Biochemist: What surface of the target does the binder cover?

Structural biologist: The target is a DUF1652 domain-containing protein from Pseudomonas. Our nanobody lies across two helical stretches and the loop that follows the first of them. Every structure and outcome we discuss is a computed prediction, with no measurement behind it.

Biochemist: The target sequence is: MFLSALELRNIIESSFLPKRCQCTLSPDLSMTIKVYSDRKTDHLDLMVTGINAKHLNGCREINDLIAELRVDMQNKAEVQTLHPDRKAL

The starting nanobody, numbered sequentially rather than by an antibody scheme, is: QVQLQESGGGLVQPGGSLRLSCAASGSTSGILNMGWYRQAPGKQRELVAAIDDDGDSGYADSVKGRFTISRDNAKNTVYLQMNSLKPEDTAVYYCTAFDLSSLHLYWGQGTQVTVSS

Here is the predicted structure of the unmutated complex.
Amino acid sequence: MFLSALELRNIIESSFLPKRCQCTLSPDLSMTIKVYSDRKTDHLDLMVTGINAKHLNGCREINDLIAELRVDMQNKAEVQTLHPDRKAL
Amino acid sequence: QVQLQESGGGLVQPGGSLRLSCAASGSTSGILNMGWYRQAPGKQRELVAAIDDDGDSGYADSVKGRFTISRDNAKNTVYLQMNSLKPEDTAVYYCTAFDLSSLHLYWGQGTQVTVSS
Repeated sequence: MFLSALELRNIIESSFLPKRCQCTLSPDLSMTIKVYSDRKTDHLDLMVTGINAKHLNGCREINDLIAELRVDMQNKAEVQTLHPDRKAL
Repeated sequence: QVQLQESGGGLVQPGGSLRLSCAASGSTSGILNMGWYRQAPGKQRELVAAIDDDGDSGYADSVKGRFTISRDNAKNTVYLQMNSLKPEDTAVYYCTAFDLSSLHLYWGQGTQVTVSS
């Protein structure tokens, strides 16, 4: 069973509620995730670019990604100004 | 699996209050957030409020200051206190829970809220 780009995006965005999350997926399956500090402001708690979505085809892989992003968000709440592209794995 | 049990809907006059409840049961240890969506006749479903496992909450602009989401200490039940209700708040309200282990957003059956003058 395959997840569509829309389904993958919805899963990731819903996992960060109540925070606003913008997940975009490019045609080359490179994914960008922005998590905002609340629903009104443009302050980011997390920005990760260049995520390789080619291997996000199973529950374990997606679960591991979300868990990693949540840890990164907690760690980056104090250091979010300088490293938007350093989390591209 | 997660099951959601909603209660507290009903008919109320403008300016009145209602409190919605939603109890989650089943495999609840993986729930990252819970919330409320609503859908009025002829409209798309919209997020009303959500609260995460750290207790942080967020609201749609249309309900800020009037609605409050909260949860009890057990983390398995959320409430939506709706004050100063307006006719435009009339909708079916759906409880949701996002579960990380299944990667699924669970939905309750919905409870009708009607605000009529």

What happens with Ile51Met, in the binder's CDR2?

Structural biologist: Ile51 only grazes the target's loop residue Pro18. The substitution is predicted to be harmless, with no real gain. Methionine makes the same marginal contact, and the parent sequence, our best so far, stays as it is.

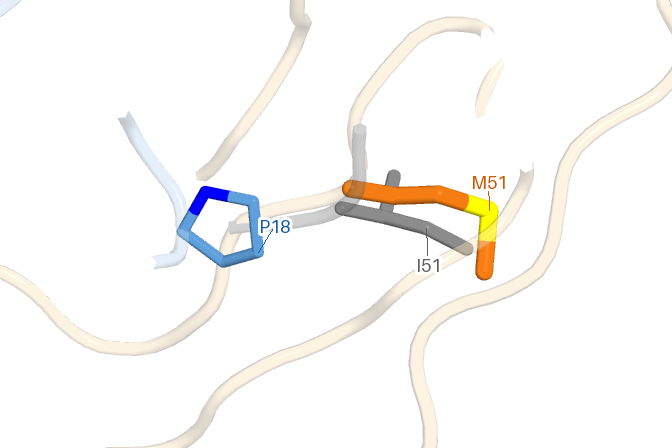
Ile51Met beside Pro18, with the old side chain in gray, the new one in orange and target residues in blue. Throughout, dashed lines are the polar contacts of just the one model drawn; only those that persist from model to model count as bonds in the text.

Biochemist: And Leu105His, in CDR3?

Structural biologist: Leu105 brushes the target's Ser14. Predicted binding is about the same. Histidine lightly touches Ser14 and Leu17, apparently too loosely to matter, so leucine stays.

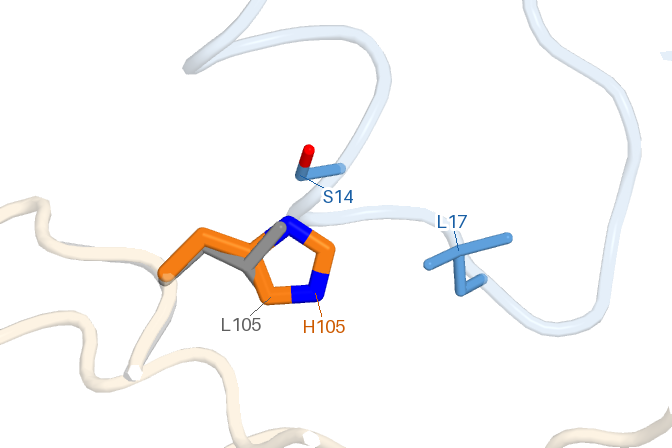
Leu105His with the target's Ser14 and Leu17.

Biochemist: What about Asp56Phe, in CDR2?

Structural biologist: Asp56 has only a glancing contact with the target's Pro18. This substitution is expected to help. Phenylalanine lies against both Pro18 and Lys19. An aromatic face suits a proline ring and the hydrocarbon part of a lysine, so it probably buries surface that the short, charged aspartate cannot. Phe56 joins the parent sequence.

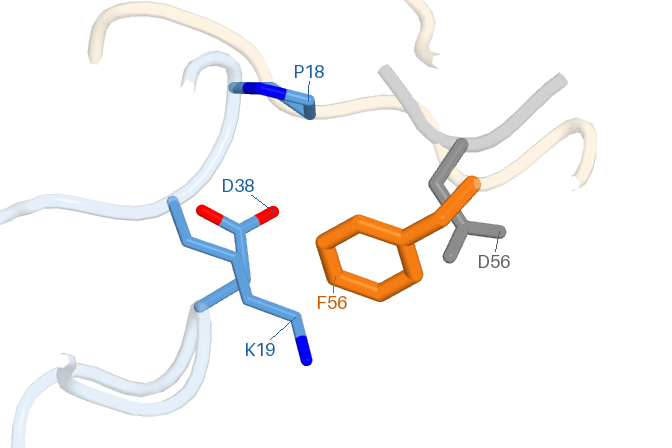
Asp56Phe with the target's Pro18, Lys19 and Asp38.

Biochemist: How does Ile51Met fare with Phe56 in place?

Structural biologist: Ile51 still just skims the target's Pro18, and predicted binding is again essentially unchanged. Methionine gets no more purchase on the proline than before, so it is not kept.

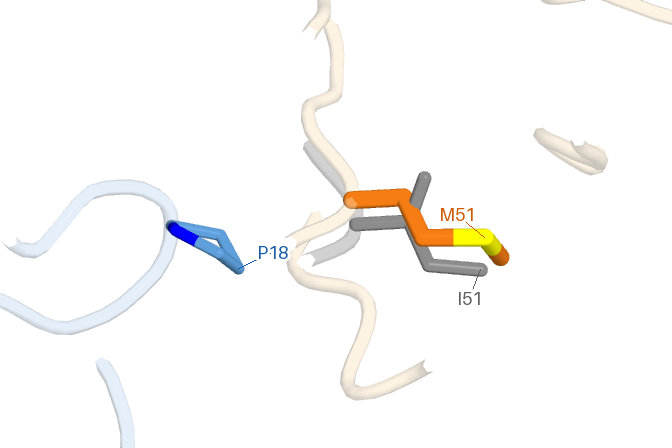
Ile51Met near the target's Pro18.

Biochemist: What does Leu100Asn do in CDR3?

Structural biologist: Leu100 rests on the target's helical Asn63 and Ile66, and its backbone hydrogen-bonds to Asn63. The variant is less likely to bind, by the model. Asparagine hardly reaches either residue, and the hydrogen bond disappears. Leucine's nonpolar branch probably fits against Ile66 in a way that also positions the backbone. We keep it.

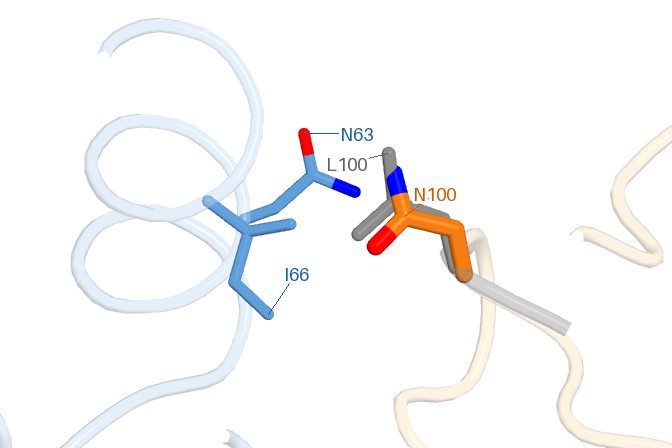
Leu100Asn with the target's Asn63 and Ile66.

Biochemist: And Gly58Glu, back in CDR2?

Structural biologist: Gly58 makes faint contact with the target's Pro18. The substitution is predicted to be harmful. Glutamate does press against Pro18 and Arg39, but no salt bridge appears, and the added contacts don't explain the loss. Perhaps a side chain crowds this spot, or the backbone needs glycine's flexibility. Glycine stays.

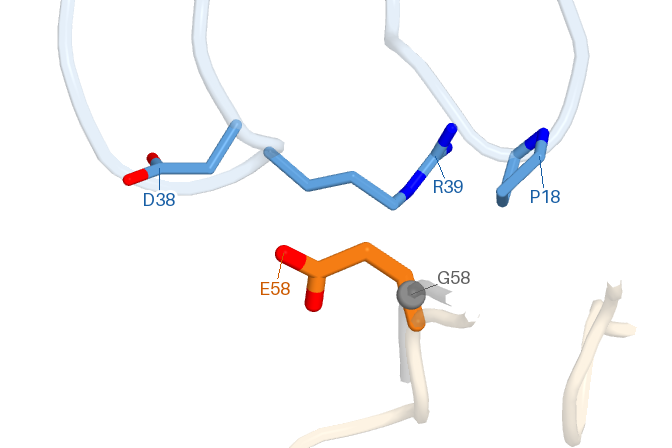
Gly58Glu with the target's Pro18, Asp38 and Arg39.

Biochemist: What about Ala50Met, in the same CDR?

Structural biologist: Ala50 sits directly against the target's Pro18. Predicted binding is much weaker with methionine. It contacts Leu17 as well as Pro18, and the binder's Leu32 picks up the target's Ser15, so contact alone would mislead us. My inference is that alanine already fills the space, and a longer chain disturbs how the loop is seated. Alanine remains.

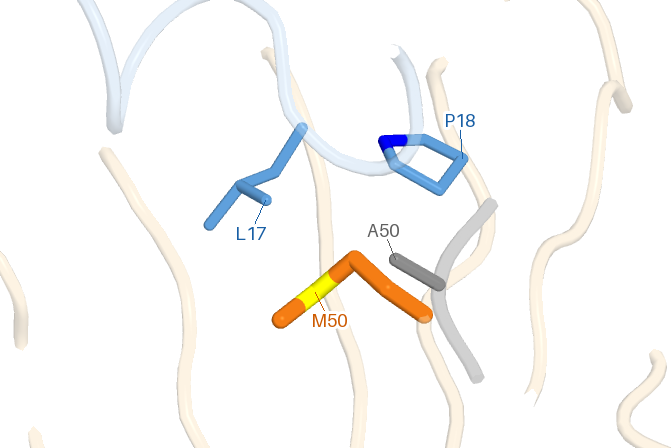
Ala50Met with the target's Leu17 and Pro18.

Biochemist: How about nearby Asp52Ala?

Structural biologist: Asp52 also leans on the target's Pro18. Replacing it is predicted to be harmless, though no improvement. Alanine only brushes Leu17 and Pro18, while the binder's framework residue Leu47 gains contact with the target's Arg39. Either the carboxylate contributes little or the changes offset each other. The parent sequence keeps Asp52.

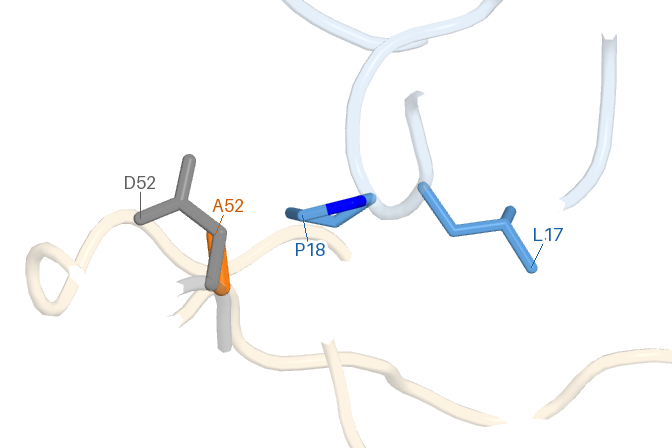
Asp52Ala with the target's Leu17 and Pro18.

Biochemist: What happens with Phe98Tyr, in CDR3?

Structural biologist: Phe98 nestles against Ile11, Ser14 and Ser15 on the target's first helix. The substitution is expected to hurt badly. Tyrosine keeps the serine contacts, but trades nonpolar contact with Ile11 for a hydrogen bond to its backbone. The binder's Leu32 also gains Ser15. The site seems closely fitted to phenylalanine, and the new bond may not repay the cost of accommodating a hydroxyl. Phe98 stays.

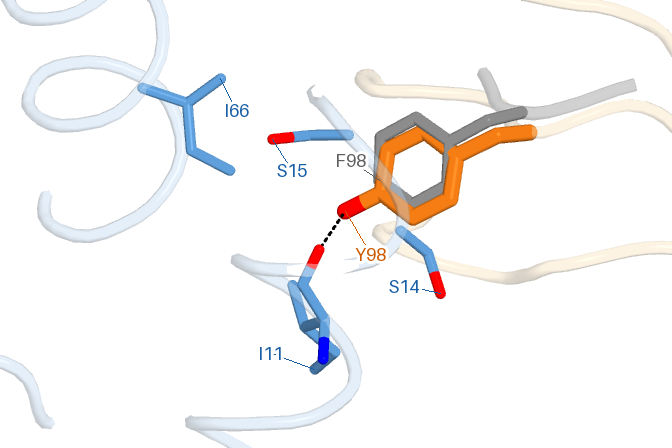
Phe98Tyr with the target's Ile11, Ser14, Ser15 and Ile66.

Biochemist: And Phe98Ile?

Structural biologist: That removes the same ring from the target's Ile11, Ser14 and Ser15. By the model, the variant is far less likely to bind. It cannot be placed reliably on the target, so I have no new contacts to describe. Taken with tyrosine, this suggests that the site needs a flat, wholly nonpolar ring, and we keep phenylalanine.

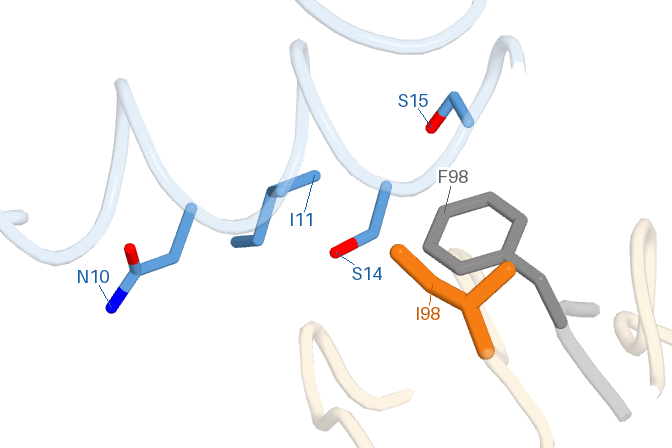
Phe98Ile with the target's Asn10, Ile11, Ser14 and Ser15.

Biochemist: What does Leu100His do?

Structural biologist: Leu100 supplies the contacts with the target's Asn63 and Ile66, plus the backbone hydrogen bond. Predicted binding is weaker with histidine. It just grazes Asn63, losing both Ile66 and the bond. Like asparagine, it probably matches this patch poorly in polarity and shape, so leucine remains.

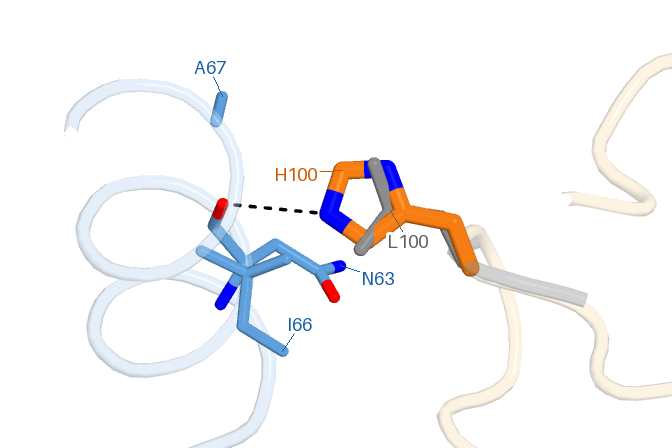
Leu100His with the target's Asn63, Ile66 and Ala67.

Biochemist: How about Leu105Met?

Structural biologist: Leu105 is still at the fringe, skimming the target's Ser14. This substitution is predicted to be helpful. Methionine itself only brushes Ser14 and Leu17, as histidine does, so its own contacts don't explain the gain. Elsewhere, the binder's Leu32, Leu47 and Asp61 now meet the target's Ser15, Arg39 and Lys40, respectively. A flexible, nonpolar chain may let the whole nanobody settle differently. Met105 enters the parent sequence.

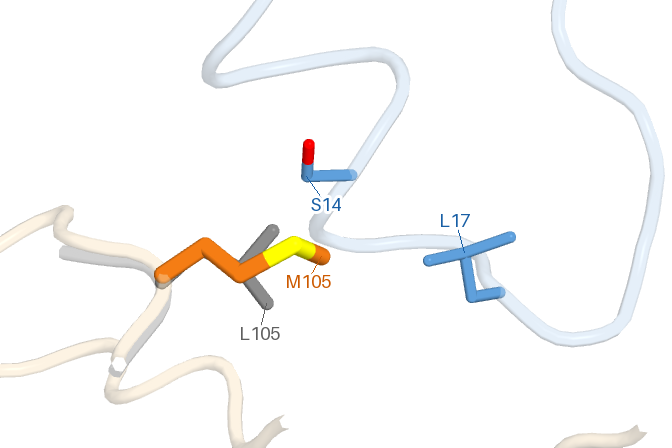
Leu105Met with the target's Ser14 and Leu17.

Biochemist: What about Leu103His, also in CDR3?

Structural biologist: Leu103 spans the target's two helices, touching Ile11, Cys59 and Ile62. Histidine is expected to hurt severely. The prediction yields no trustworthy arrangement of the complex. Those target side chains form a hydrophobic patch, where a rigid, polar ring would probably lose water without finding good partners. It is not carried forward.

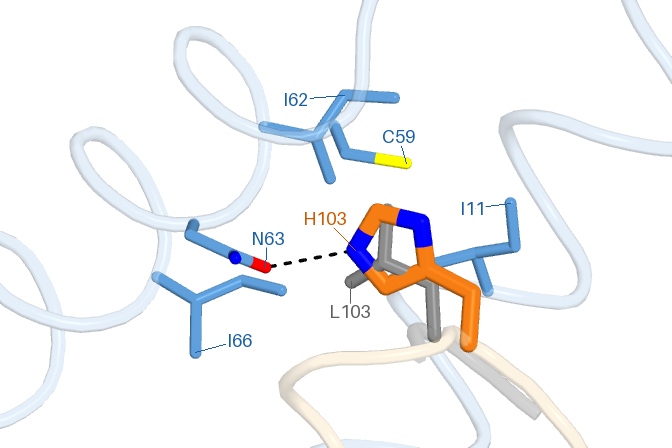
Leu103His with the target's Ile11, Cys59, Ile62, Asn63 and Ile66.

Biochemist: And Gly58Ile?

Structural biologist: Gly58, again, is only just in reach of the target's Pro18. The substitution is predicted to be very harmful, and the binder's placement becomes too uncertain to read contacts from. Since both a charged and a nonpolar side chain do worse, I suspect limited room or backbone geometry. Glycine stays.

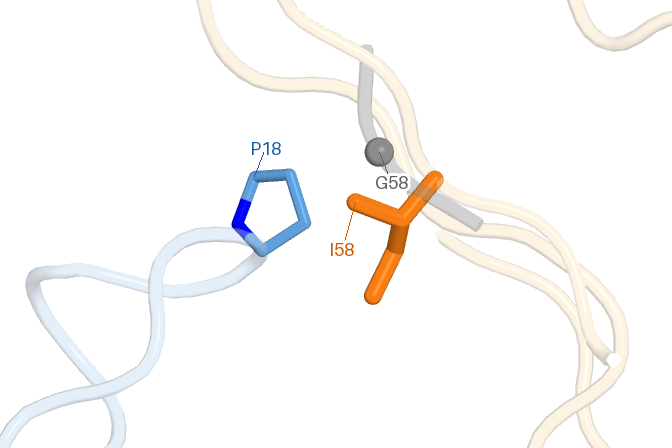
Gly58Ile near the target's Pro18.

Biochemist: What happens with Leu103Val?

Structural biologist: Leu103 occupies the target's Ile11, Cys59 and Ile62 patch. With valine, the variant is more likely to bind, by the model. Valine keeps Cys59 and Ile62 and exchanges Ile11 for Asn63, while the binder's Met105 now sits firmly on the target's Ser14. The binder's Leu32 loses Ser15, and its Asp54 loses a hydrogen bond to the target's Gln74. Unlike histidine, valine preserves the nonpolar character, and its smaller size may let CDR3 seat more snugly. Val103 joins the parent sequence.

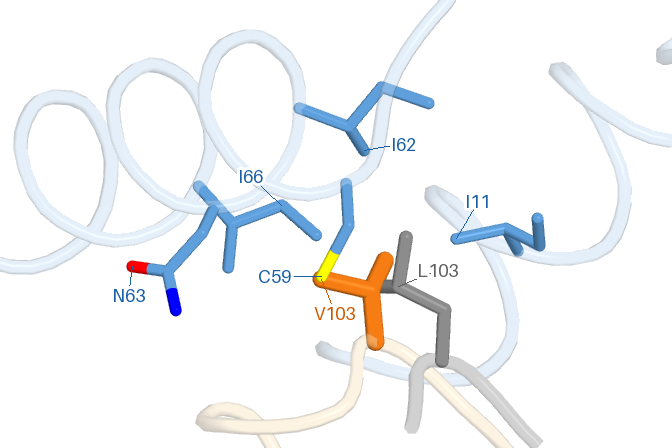
Leu103Val with the target's Ile11, Cys59, Ile62, Asn63 and Ile66.

Biochemist: What does Leu32Gln do in CDR1?

Structural biologist: Leu32 lies against the target's Arg70. This substitution is expected to hurt. Glutamine still contacts Arg70, but the binder's Asp53 loses its salt bridge to that arginine. The binder's Asn33 also loses its hydrogen bond to the target's Ser15 backbone, and Leu100 no longer rests on Asn63. Leucine may brace the arginine and steady the surrounding interface, so it stays.

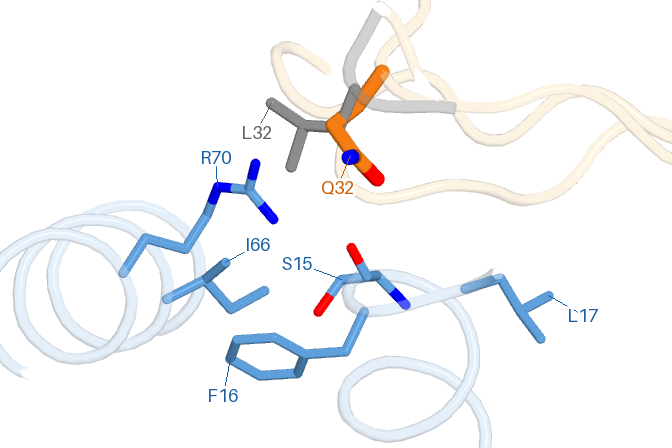
Leu32Gln with the target's Ser15, Phe16, Leu17, Ile66 and Arg70.

Biochemist: And Ser57Thr, in CDR2?

Structural biologist: Ser57 is in slight contact with the target's Pro18. Predicted binding stays about level. Threonine touches the proline just as lightly, its extra methyl apparently finding nothing useful, and serine is retained.

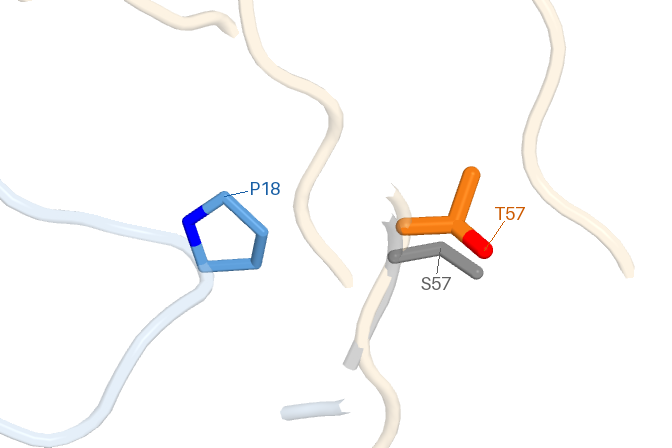
Ser57Thr near the target's Pro18.

Biochemist: How does Leu100Phe fare?

Structural biologist: Leu100 covers the target's Asn63 and Ile66 and hydrogen-bonds to Asn63 through its backbone. With phenylalanine, predicted binding is far weaker. It keeps all of that and adds Ala67, so the local contacts don't account for the drop. The binder's Leu47 does lose the target's Arg39, hinting that the larger ring shifts the nanobody. Given asparagine and histidine too, this position seems to need leucine's shape as well as its hydrophobicity, and Leu100 stays.

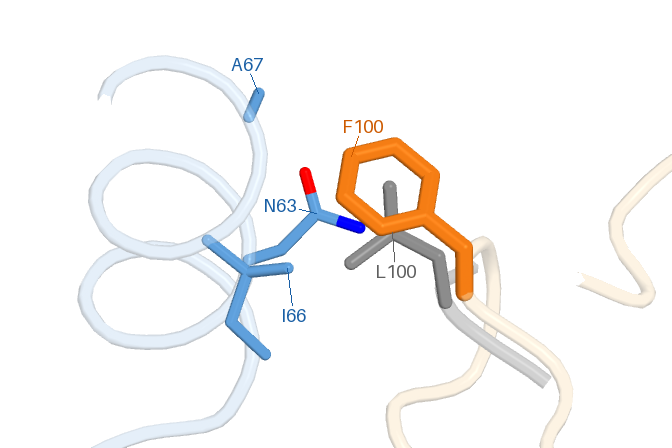
Leu100Phe with the target's Asn63, Ile66 and Ala67.

Biochemist: Which design comes out best overall?

Structural biologist: The one carrying Asp56Phe + Leu103Val + Leu105Met. Its predicted binding is much stronger than the starting nanobody's, and the interface is modelled with confidence. Its sequence is: QVQLQESGGGLVQPGGSLRLSCAASGSTSGILNMGWYRQAPGKQRELVAAIDDDGFSGYADSVKGRFTISRDNAKNTVYLQMNSLKPEDTAVYYCTAFDLSSVHMYWGQGTQVTVSS

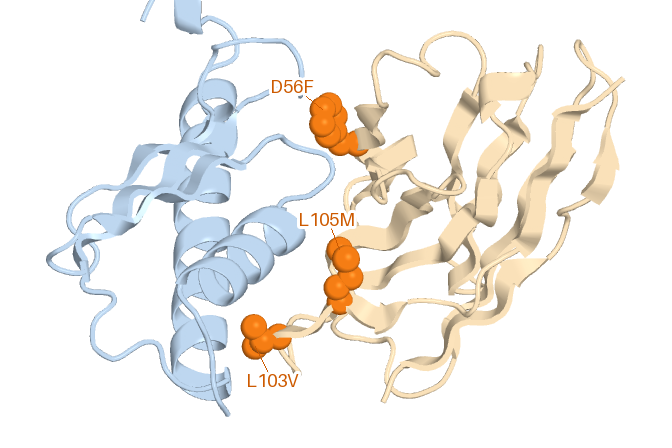
The final complex, with the target in pale blue, the binder in pale orange and the side chains that differ from the start as orange spheres.

Biochemist: So what does this target want from a binder?

Structural biologist: On the helices, the predictions favor nonpolar CDR3 side chains of the right size. That means Phe98 against the target's Ile11, Ser14 and Ser15, Leu100 against Asn63 and Ile66, and compact Val103 against Cys59, Ile62 and Asn63. Flexible Met105 beside Ser14 is favored too, though its effect may be indirect.

Around the target's Pro18, they favor an aromatic ring at binder position 56, reaching Lys19 as well, with little bulk at Ala50 and Gly58. At the target's Arg70, they favor Leu32 alongside the Asp53 salt bridge. The binder's Asn33 hydrogen-bonds to the backbone of Ser14, Ser15 and Leu17, although no variant tests Asn33 or Asp53 directly. Positions 51, 52 and 57 tolerate the substitutions tried without benefit, and the binder's Lys64 remains near the target's like-charged Lys40, a possible liability.

The predictions argue against polar replacements at binder positions 32, 98, 100 and 103, against losing the ring at 98, and against larger side chains at 50, 58 and 100, even where these add contacts.